Substitutions in a minibinder against a PAS domain-containing protein

The target is a PAS domain-containing protein, possibly a single domain of it: MTALRDGNNALIGFGTVISDMSDKKAAHDAVLKSERNFRLLVQGVTDYAIFMLSTDGHITSWNAGARRIKGYTEAEIIGSHFSRFYTPEDVAAGVPFRGLETARRDGRFEAEGWRVRCDGSRFFAHVIIDAIYEDGELVGFAKVTRDITERRRAGEQLEQTQRALFQAQKMEALGKLTGGVAHDFNNRRAAE

The starting minibinder is: SDVDRLIRIAEYILRALLRLDPDFDPDAPFRVRPVRFDDGSLGAVARVRDDDGREHHFYLPLR

Predicted starting complex, target first:
């Protein structure tokens, strides 16, 4: 049984596959080595904040993406309540509580909204919270968050540009129509 | 078991990732495999194909 690491920070190795898969290590290694998949996995993980919550909303795990996006280290954040990432307005309005209650009741909560990083800056997030059950009892939640601030801003900028272009085209058309009417009116007057 | 629990949690997380990422079909098939890394930690790995056909490997160090 052996684990593999690439040259930098990324763990790409396998240990012994648990159970009756001990002779499949070579197959796992070959797939991972041949596809540069470890760098893609690290990118995917760092693009998403992934963490677990206790049944009352306290953070019990914290991945590399959560550190990158929200700014807290694992040591700083474990044990804190997840409402810490919400704006004060949303906390006062009960938004984080209703999100957990929806996940508890329906199994899953999905929403978009503003969240706050460690440094106080805000980002626009797309989140899913899944309730985790064992033997019919709730044992906690898994939260996955994507920072979509740049995509949201790009979409808003495109809409603003398209709206401005439409208004300019509309005003040009109105100008041509007004001038055409005035021209016809002047021509009729001159003929008479 | 701990392995079965790891797999179940990893499946929840990965399905949520695919749902949040517009480059993936939310229903894209995948299999989660449990692994033990050389530092003794447990985790999961899965292969998922995006809408362009490019394969992605996800490592989820779960415990």
């Amino acid at each position: 049984m052996t684990a593999l690491r690439d040259g930098n920070n990324a763990l790409i190795g396998f240990g012994t596959v648990i159970s009756d898969m001990s002779d499949k290590k070579a197959a796992h290694d070959a797939v991972l080595k041949s596809e540069r998949n470890f760098r893609l996995l690290v990118q995917g993980v760092t693009d998403y904040a992934i963490f677990m919550l206790s049944t009352d909303g306290h953070i019990t795990s914290w991945n590399a993406g959560a550190r990158r996006i929200k700014g807290y280290t694992e040591a700083e954040i474990i044990g804190s309540h997840f409402s810490r990432f919400y704006t004060p307005e949303d906390v006062a309005a009960g938004v984080p509580f209703r999100g957990l209650e929806t996940a508890r009741r329906d199994g899953r909560f999905e929403a978009e909204g503003w969240r706050v990083r460690c440094d106080g800056s805000r980002f626009f997030a797309h989140v899913i919270i899944d309730a985790i059950y064992e033997d019919g009892e709730l044992v906690g939640f898994a939260k996955v968050t994507r920072d979509i601030t740049e995509r949201r801003r790009a979409g808003e900028q495109l809409e603003q540009t398209q709206r401005a272009l439409f208004q300019a085209q509309k005003m040009e058309a109105l100008g041509k129509l007004t001038g055409g009417v005035a021209h016809d009116f002047n021509n009729r007057r001159a003929a008479e | 078991s701990d392995v079965d629990r790891l797999i179940r949690i990893a499946e929840y997380i990965l399905r949520a990732l695919l749902r949040l990422d517009p480059d993936f079909d939310p229903d894209a098939p995948f299999r989660v495999r449990p692994v033990r890394f050389d530092d003794g930690s447990l985790g999961a790995v899965a292969r998922v194909r995006d809408d362009d056909g490019r394969e992605h490997h996800f490592y989820l160090p779960l415990r």

All structures and outcomes here are computed predictions, and none has been measured in an experiment.

1. The first mutant carries two loop substitutions, D21N and D39N. Binder Asp21 hydrogen-bonds to target Tyr48, while Asp39 has no consistent partner on the target. The pair is predicted to be tolerated, without benefit, so the starting design remains the incumbent. Asn21 keeps the hydrogen bond in a shifted pose, which suggests that this contact needs no negative charge.

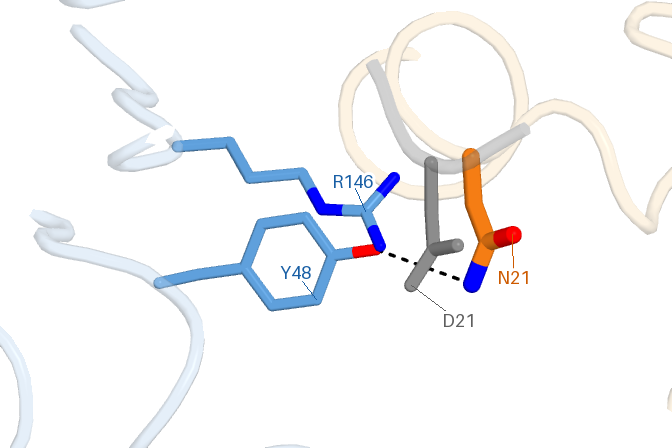
D21N beside target Tyr48 and Arg146, with the old side chain gray, the new one orange and target residues blue. Each close-up shows one of several predicted models, with close polar atoms joined by dashes; the discussion ignores those that don't recur across predictions.

2. L17I alters the binder's first helix, where Leu17 rests against target Tyr48, Ile50 and Val144. This mutant scores above the incumbent and replaces it. Ile17 retains only the Tyr48 contact, but the binder moves and its Val35 meets target Val17. The β-branched side chain may let the whole binder settle more favorably.

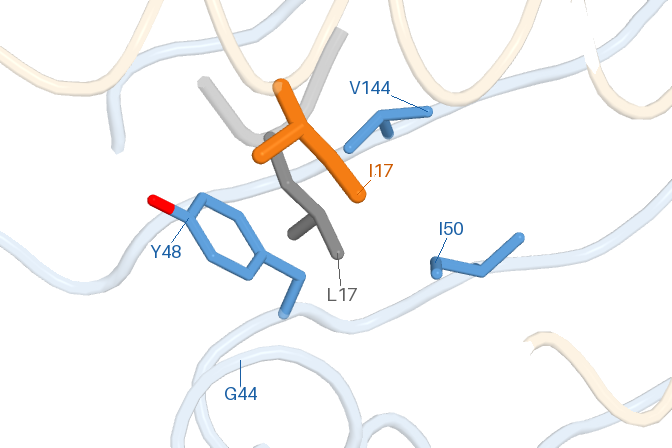
L17I among target Gly44, Tyr48, Ile50 and Val144.

3. One helical turn away, I13L replaces a binder isoleucine that lies against target Ile50. The substitution is predicted to be damaging and is dropped. Leu13 still meets Ile50 in an altered pose, so the contacts offer no clear explanation. Since the two side chains are isomers, shape is the likely issue.

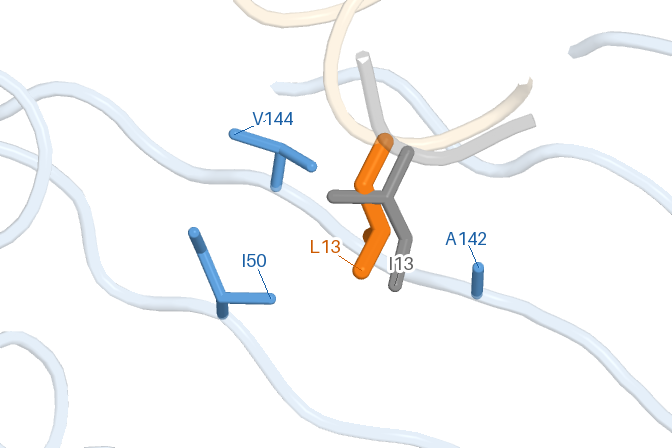
I13L near target Ile50, Ala142 and Val144.

4. I13L is now paired with H57P in the binder's third strand. Ile13 contacts target Ile50, and His57 only grazes target Asp6 and Leu41. The mutant scores far below the incumbent. Leu13 keeps Ile50, Pro57 makes no lasting contact, and binder Val35 leaves target Val17. Proline appears to add to the damage in this background, perhaps by changing how the strands sit.

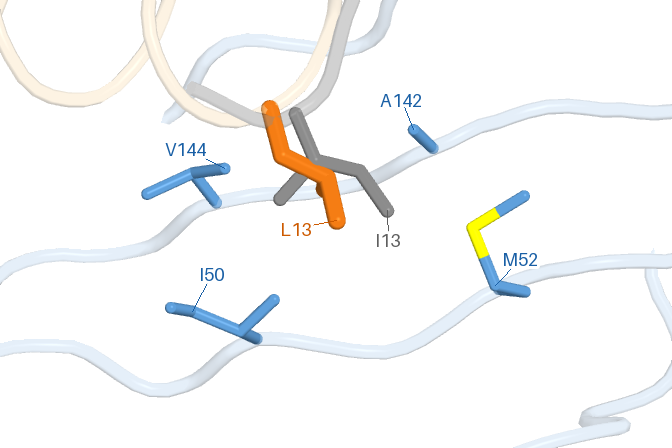
I13L with target Ile50, Met52, Ala142 and Val144.

5. P34V and F37I both fall in the binder's first strand, where Pro34 brushes target Val17 and Phe37 has no stable contact. The result is level with the incumbent, which stays. Val34 packs against target Met21 and forms a backbone hydrogen bond with it, while binder Asp38 engages target Gly15 and Thr16. These added contacts bring no net predicted gain.

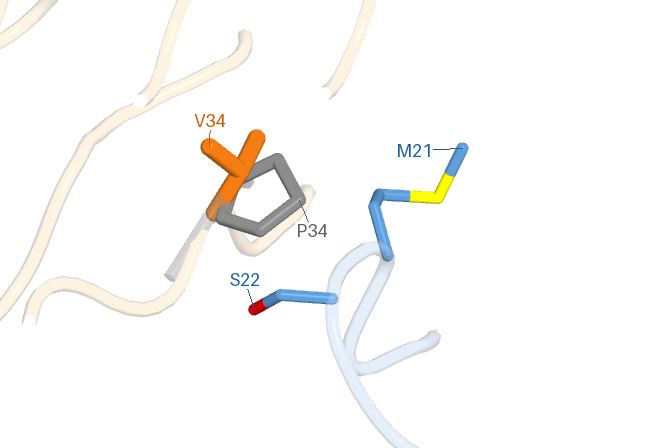
P34V beside target Met21 and Ser22.

6. I17F puts an aromatic ring on the binder helix where Ile17 meets target Tyr48. It is predicted to be severely damaging and is discarded. The mutant cannot be placed reliably on the target, leaving no contacts to interpret. A plausible guess is that phenylalanine is too bulky for the helix to seat as before.

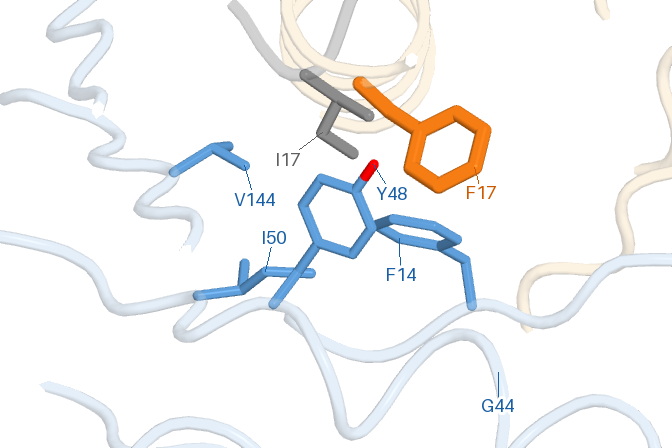
I17F with target Phe14, Gly44, Tyr48, Ile50 and Val144.

7. F58Y adds a hydroxyl to binder Phe58, a third-strand residue in light contact with target Gly44. The change is predicted to be tolerated, and the incumbent stands. Tyr58 skims target Val45 instead, and binder Val35 loses target Val17. Either ring is peripheral in these poses, which probably explains the indifference.

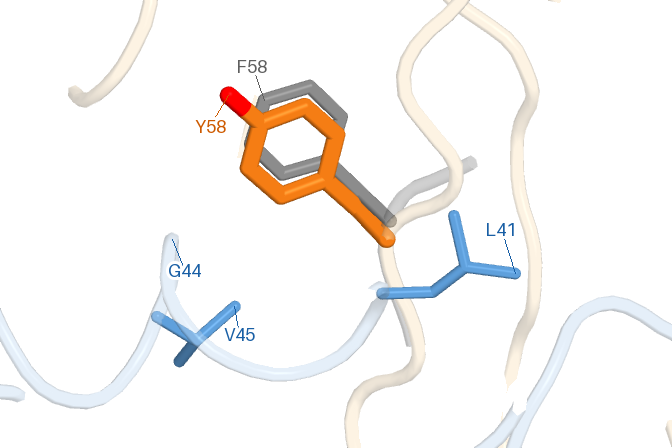
F58Y near target Leu41, Gly44 and Val45.

8. A16G and R19K come together in the binder helix. Ala16 nestles against target Ile128 and Val144. Arg19 forms a salt bridge with target Glu110 and lies along Ile128 and the like-charged Arg108. This mutant falls far below the incumbent. Lys19 preserves the salt bridge and the Ile128 contact, whereas Gly16 only skims the target. Losing a packed methyl group and loosening the helix with glycine is a likely cause, though neither substitution is tested alone.

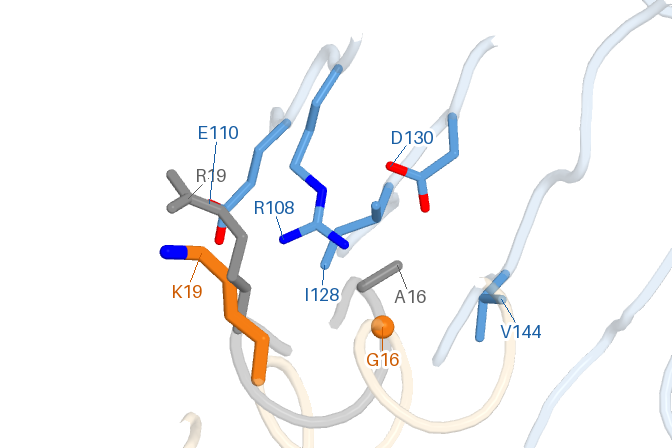
A16G and R19K facing target Arg108, Glu110, Ile128, Asp130 and Val144.

9. Y12I exchanges a ring for an aliphatic side chain where the binder helix lies over target Asp130 and Ile132. The substitution is predicted to be advantageous and joins L17I in the incumbent. Ile12 touches the same two residues in a shifted pose. The contacts alone do not explain the gain, although a more compact side chain may fit this target strand better.

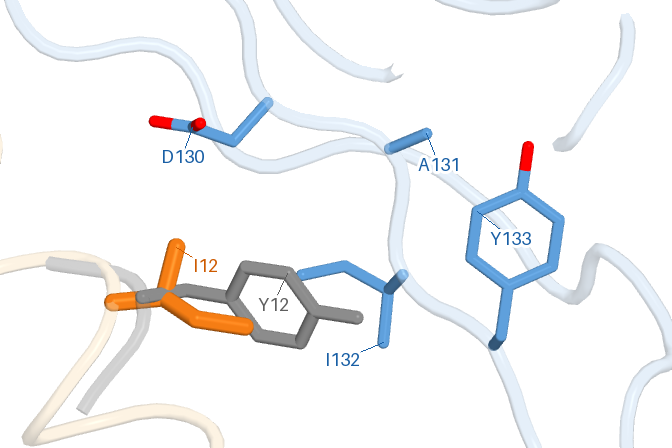
Y12I alongside target Asp130, Ala131, Ile132 and Tyr133.

10. I17F is combined with H56S. Binder Ile17 touches target Tyr48, while His56, in the third strand, rests on target Leu41 and hydrogen-bonds to Gln43. The pair scores far below the incumbent. Phe17 reaches target Val45 as well as Tyr48, Ser56 hardly reaches Leu41, and binder Tyr59 and Leu60 lose target Val42 and Val45, respectively. The ring may displace the strand, and the shorter serine may also loosen it.

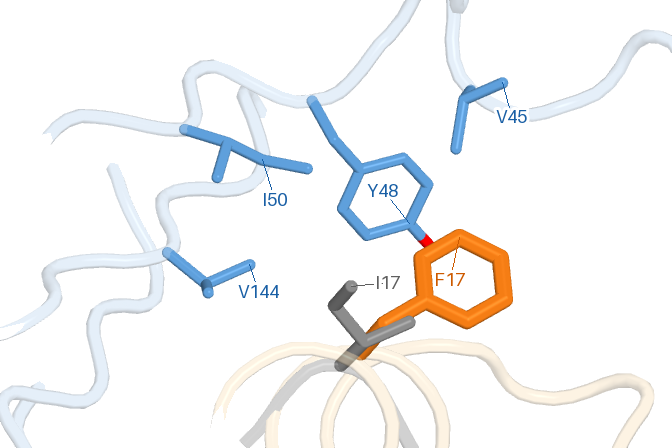
I17F among target Val45, Tyr48, Ile50 and Val144.

11. R8D reverses a charge on the binder helix, where Arg8 grazes target Glu134, and F58Q replaces a ring that now leans on target Gln43. Together they are predicted to be strongly damaging, and neither is kept. Neither new residue holds a contact, and binder Tyr59 and Leu60 again part from target Val42 and Val45. Repulsion from Glu134 or lost hydrophobic support for the strand could be responsible.

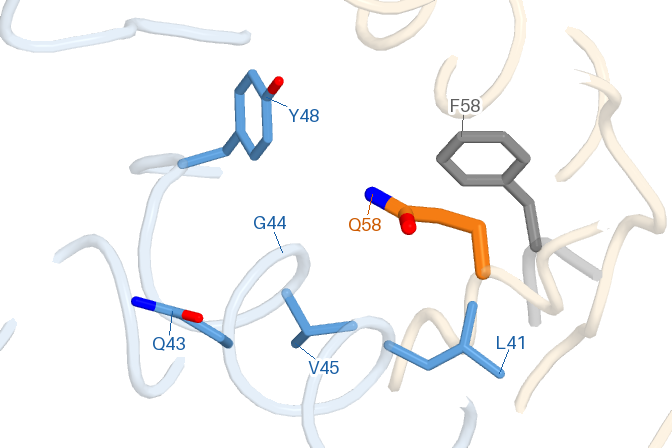
F58Q near target Leu41, Gln43, Gly44, Val45 and Tyr48.

12. D21N is paired with V35H in the binder's first strand. Asp21 hydrogen-bonds to target Tyr48, and Val35 currently contacts target Ile12. The mutant scores above the incumbent, and both substitutions are carried forward. Asn21 keeps the hydrogen bond, His35 has no settled partner, and the new pose lets binder Arg63 form a salt bridge with target Glu74. The benefit may be indirect and cannot be assigned to either substitution.

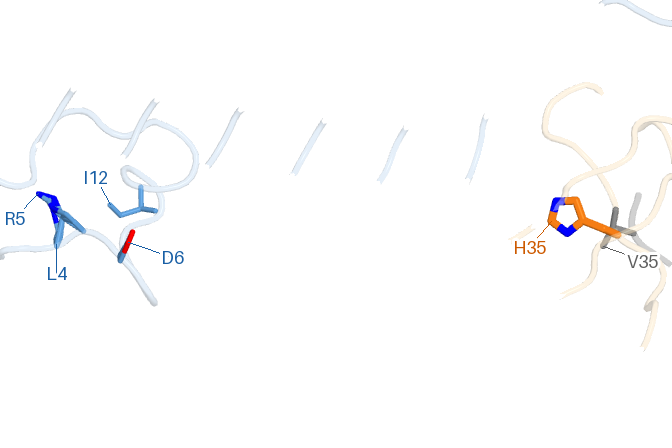
V35H with target Leu4, Arg5, Asp6 and Ile12.

13. H57P and Y59G alter the binder's third strand, where His57 brushes target Leu41 and Val42, and Tyr59 brushes Val42 and Val45. The pair is predicted to be tolerated but does not displace the incumbent. Pro57 settles against Leu41, and Gly59 stays just within reach of Val45. The old side chains apparently contribute little here, and the cost of proline seems to depend on the surrounding sequence and pose.

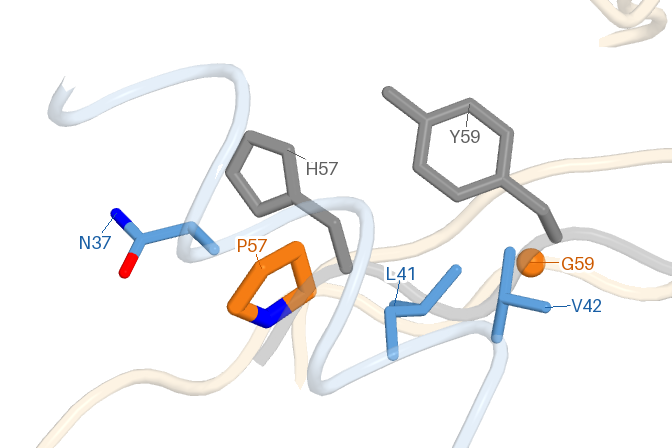
H57P and Y59G beside target Asn37, Leu41 and Val42.

14. R63Q neutralizes the side chain of the binder's C-terminal arginine, which pairs with target Glu74. This mutant scores about the same as the incumbent, and Arg63 is retained. Gln63 makes no persistent contact, so the salt bridge seems to be worth little, as is common for ion pairs at a flexible chain end.

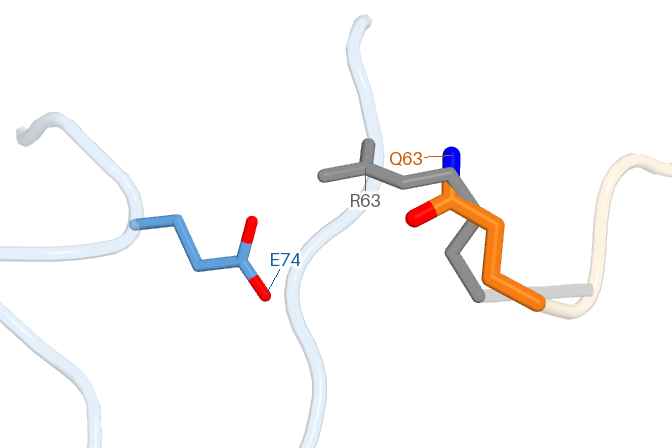
R63Q near target Glu74.

15. N21W places an indole in the binder loop where Asn21 hydrogen-bonds to target Tyr48. The mutant scores far below the incumbent and is set aside. Trp21 presses against target Gly44 and Tyr48 without the hydrogen bond. The binder shifts, separating its Leu60 from target Val45 and its Arg63 from Glu74. The large ring probably forces a poorer seating while removing a useful polar contact.

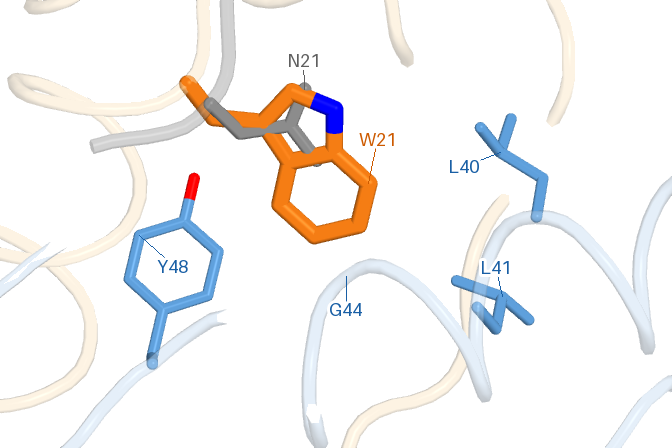
N21W, with the old binder laid onto the new pose, near target Leu40, Leu41, Gly44 and Tyr48.

The best design is mutant 12, which carries Y12I, L17I, D21N and V35H. It scores far above the starting design, and its interface is predicted with confidence.

Its sequence is: SDVDRLIRIAEIILRAILRLNPDFDPDAPFRVRPHRFDDGSLGAVARVRDDDGREHHFYLPLR

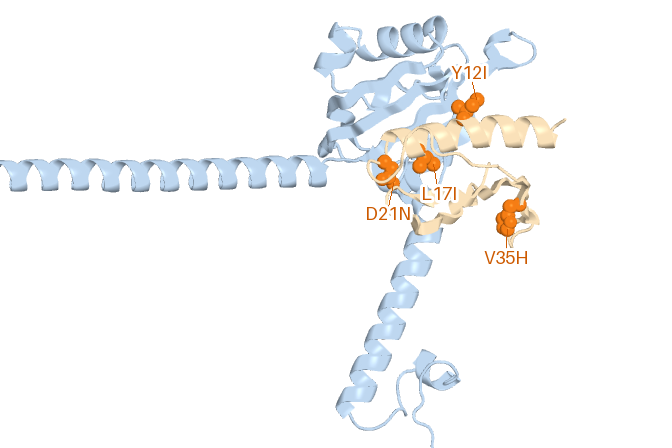
The whole final complex, with the target pale blue, the binder pale orange and side chains that differ from the start as orange spheres.

Against this target, the predictions favor a binder helix that lays compact aliphatic side chains across the target's strands and the neighboring Tyr48. Binder Ile9 covers target Met52, Ala16 fits against target Ile128 and Val144, and Leu20 spans a broad target patch including Tyr48, His126 and Val144, with a backbone hydrogen bond to Arg146. Isoleucine is preferred to tyrosine at binder position 12 and to leucine at 13 and 17.

Around this core, the favored design has a small polar residue at 21 to hydrogen-bond with target Tyr48, and positive side chains at 5 and 19 to pair with target Glu134 and Glu110. Binder His56 and Leu60 add packing against target Leu41 and Val45, while the salt bridge from binder Arg63 appears dispensable. The predictions disfavor bulky aromatics at binder positions 17 and 21. Glycine at 16, aspartate at 8, serine at 56 and glutamine at 58 also deserve caution, though each appears only in a double mutant.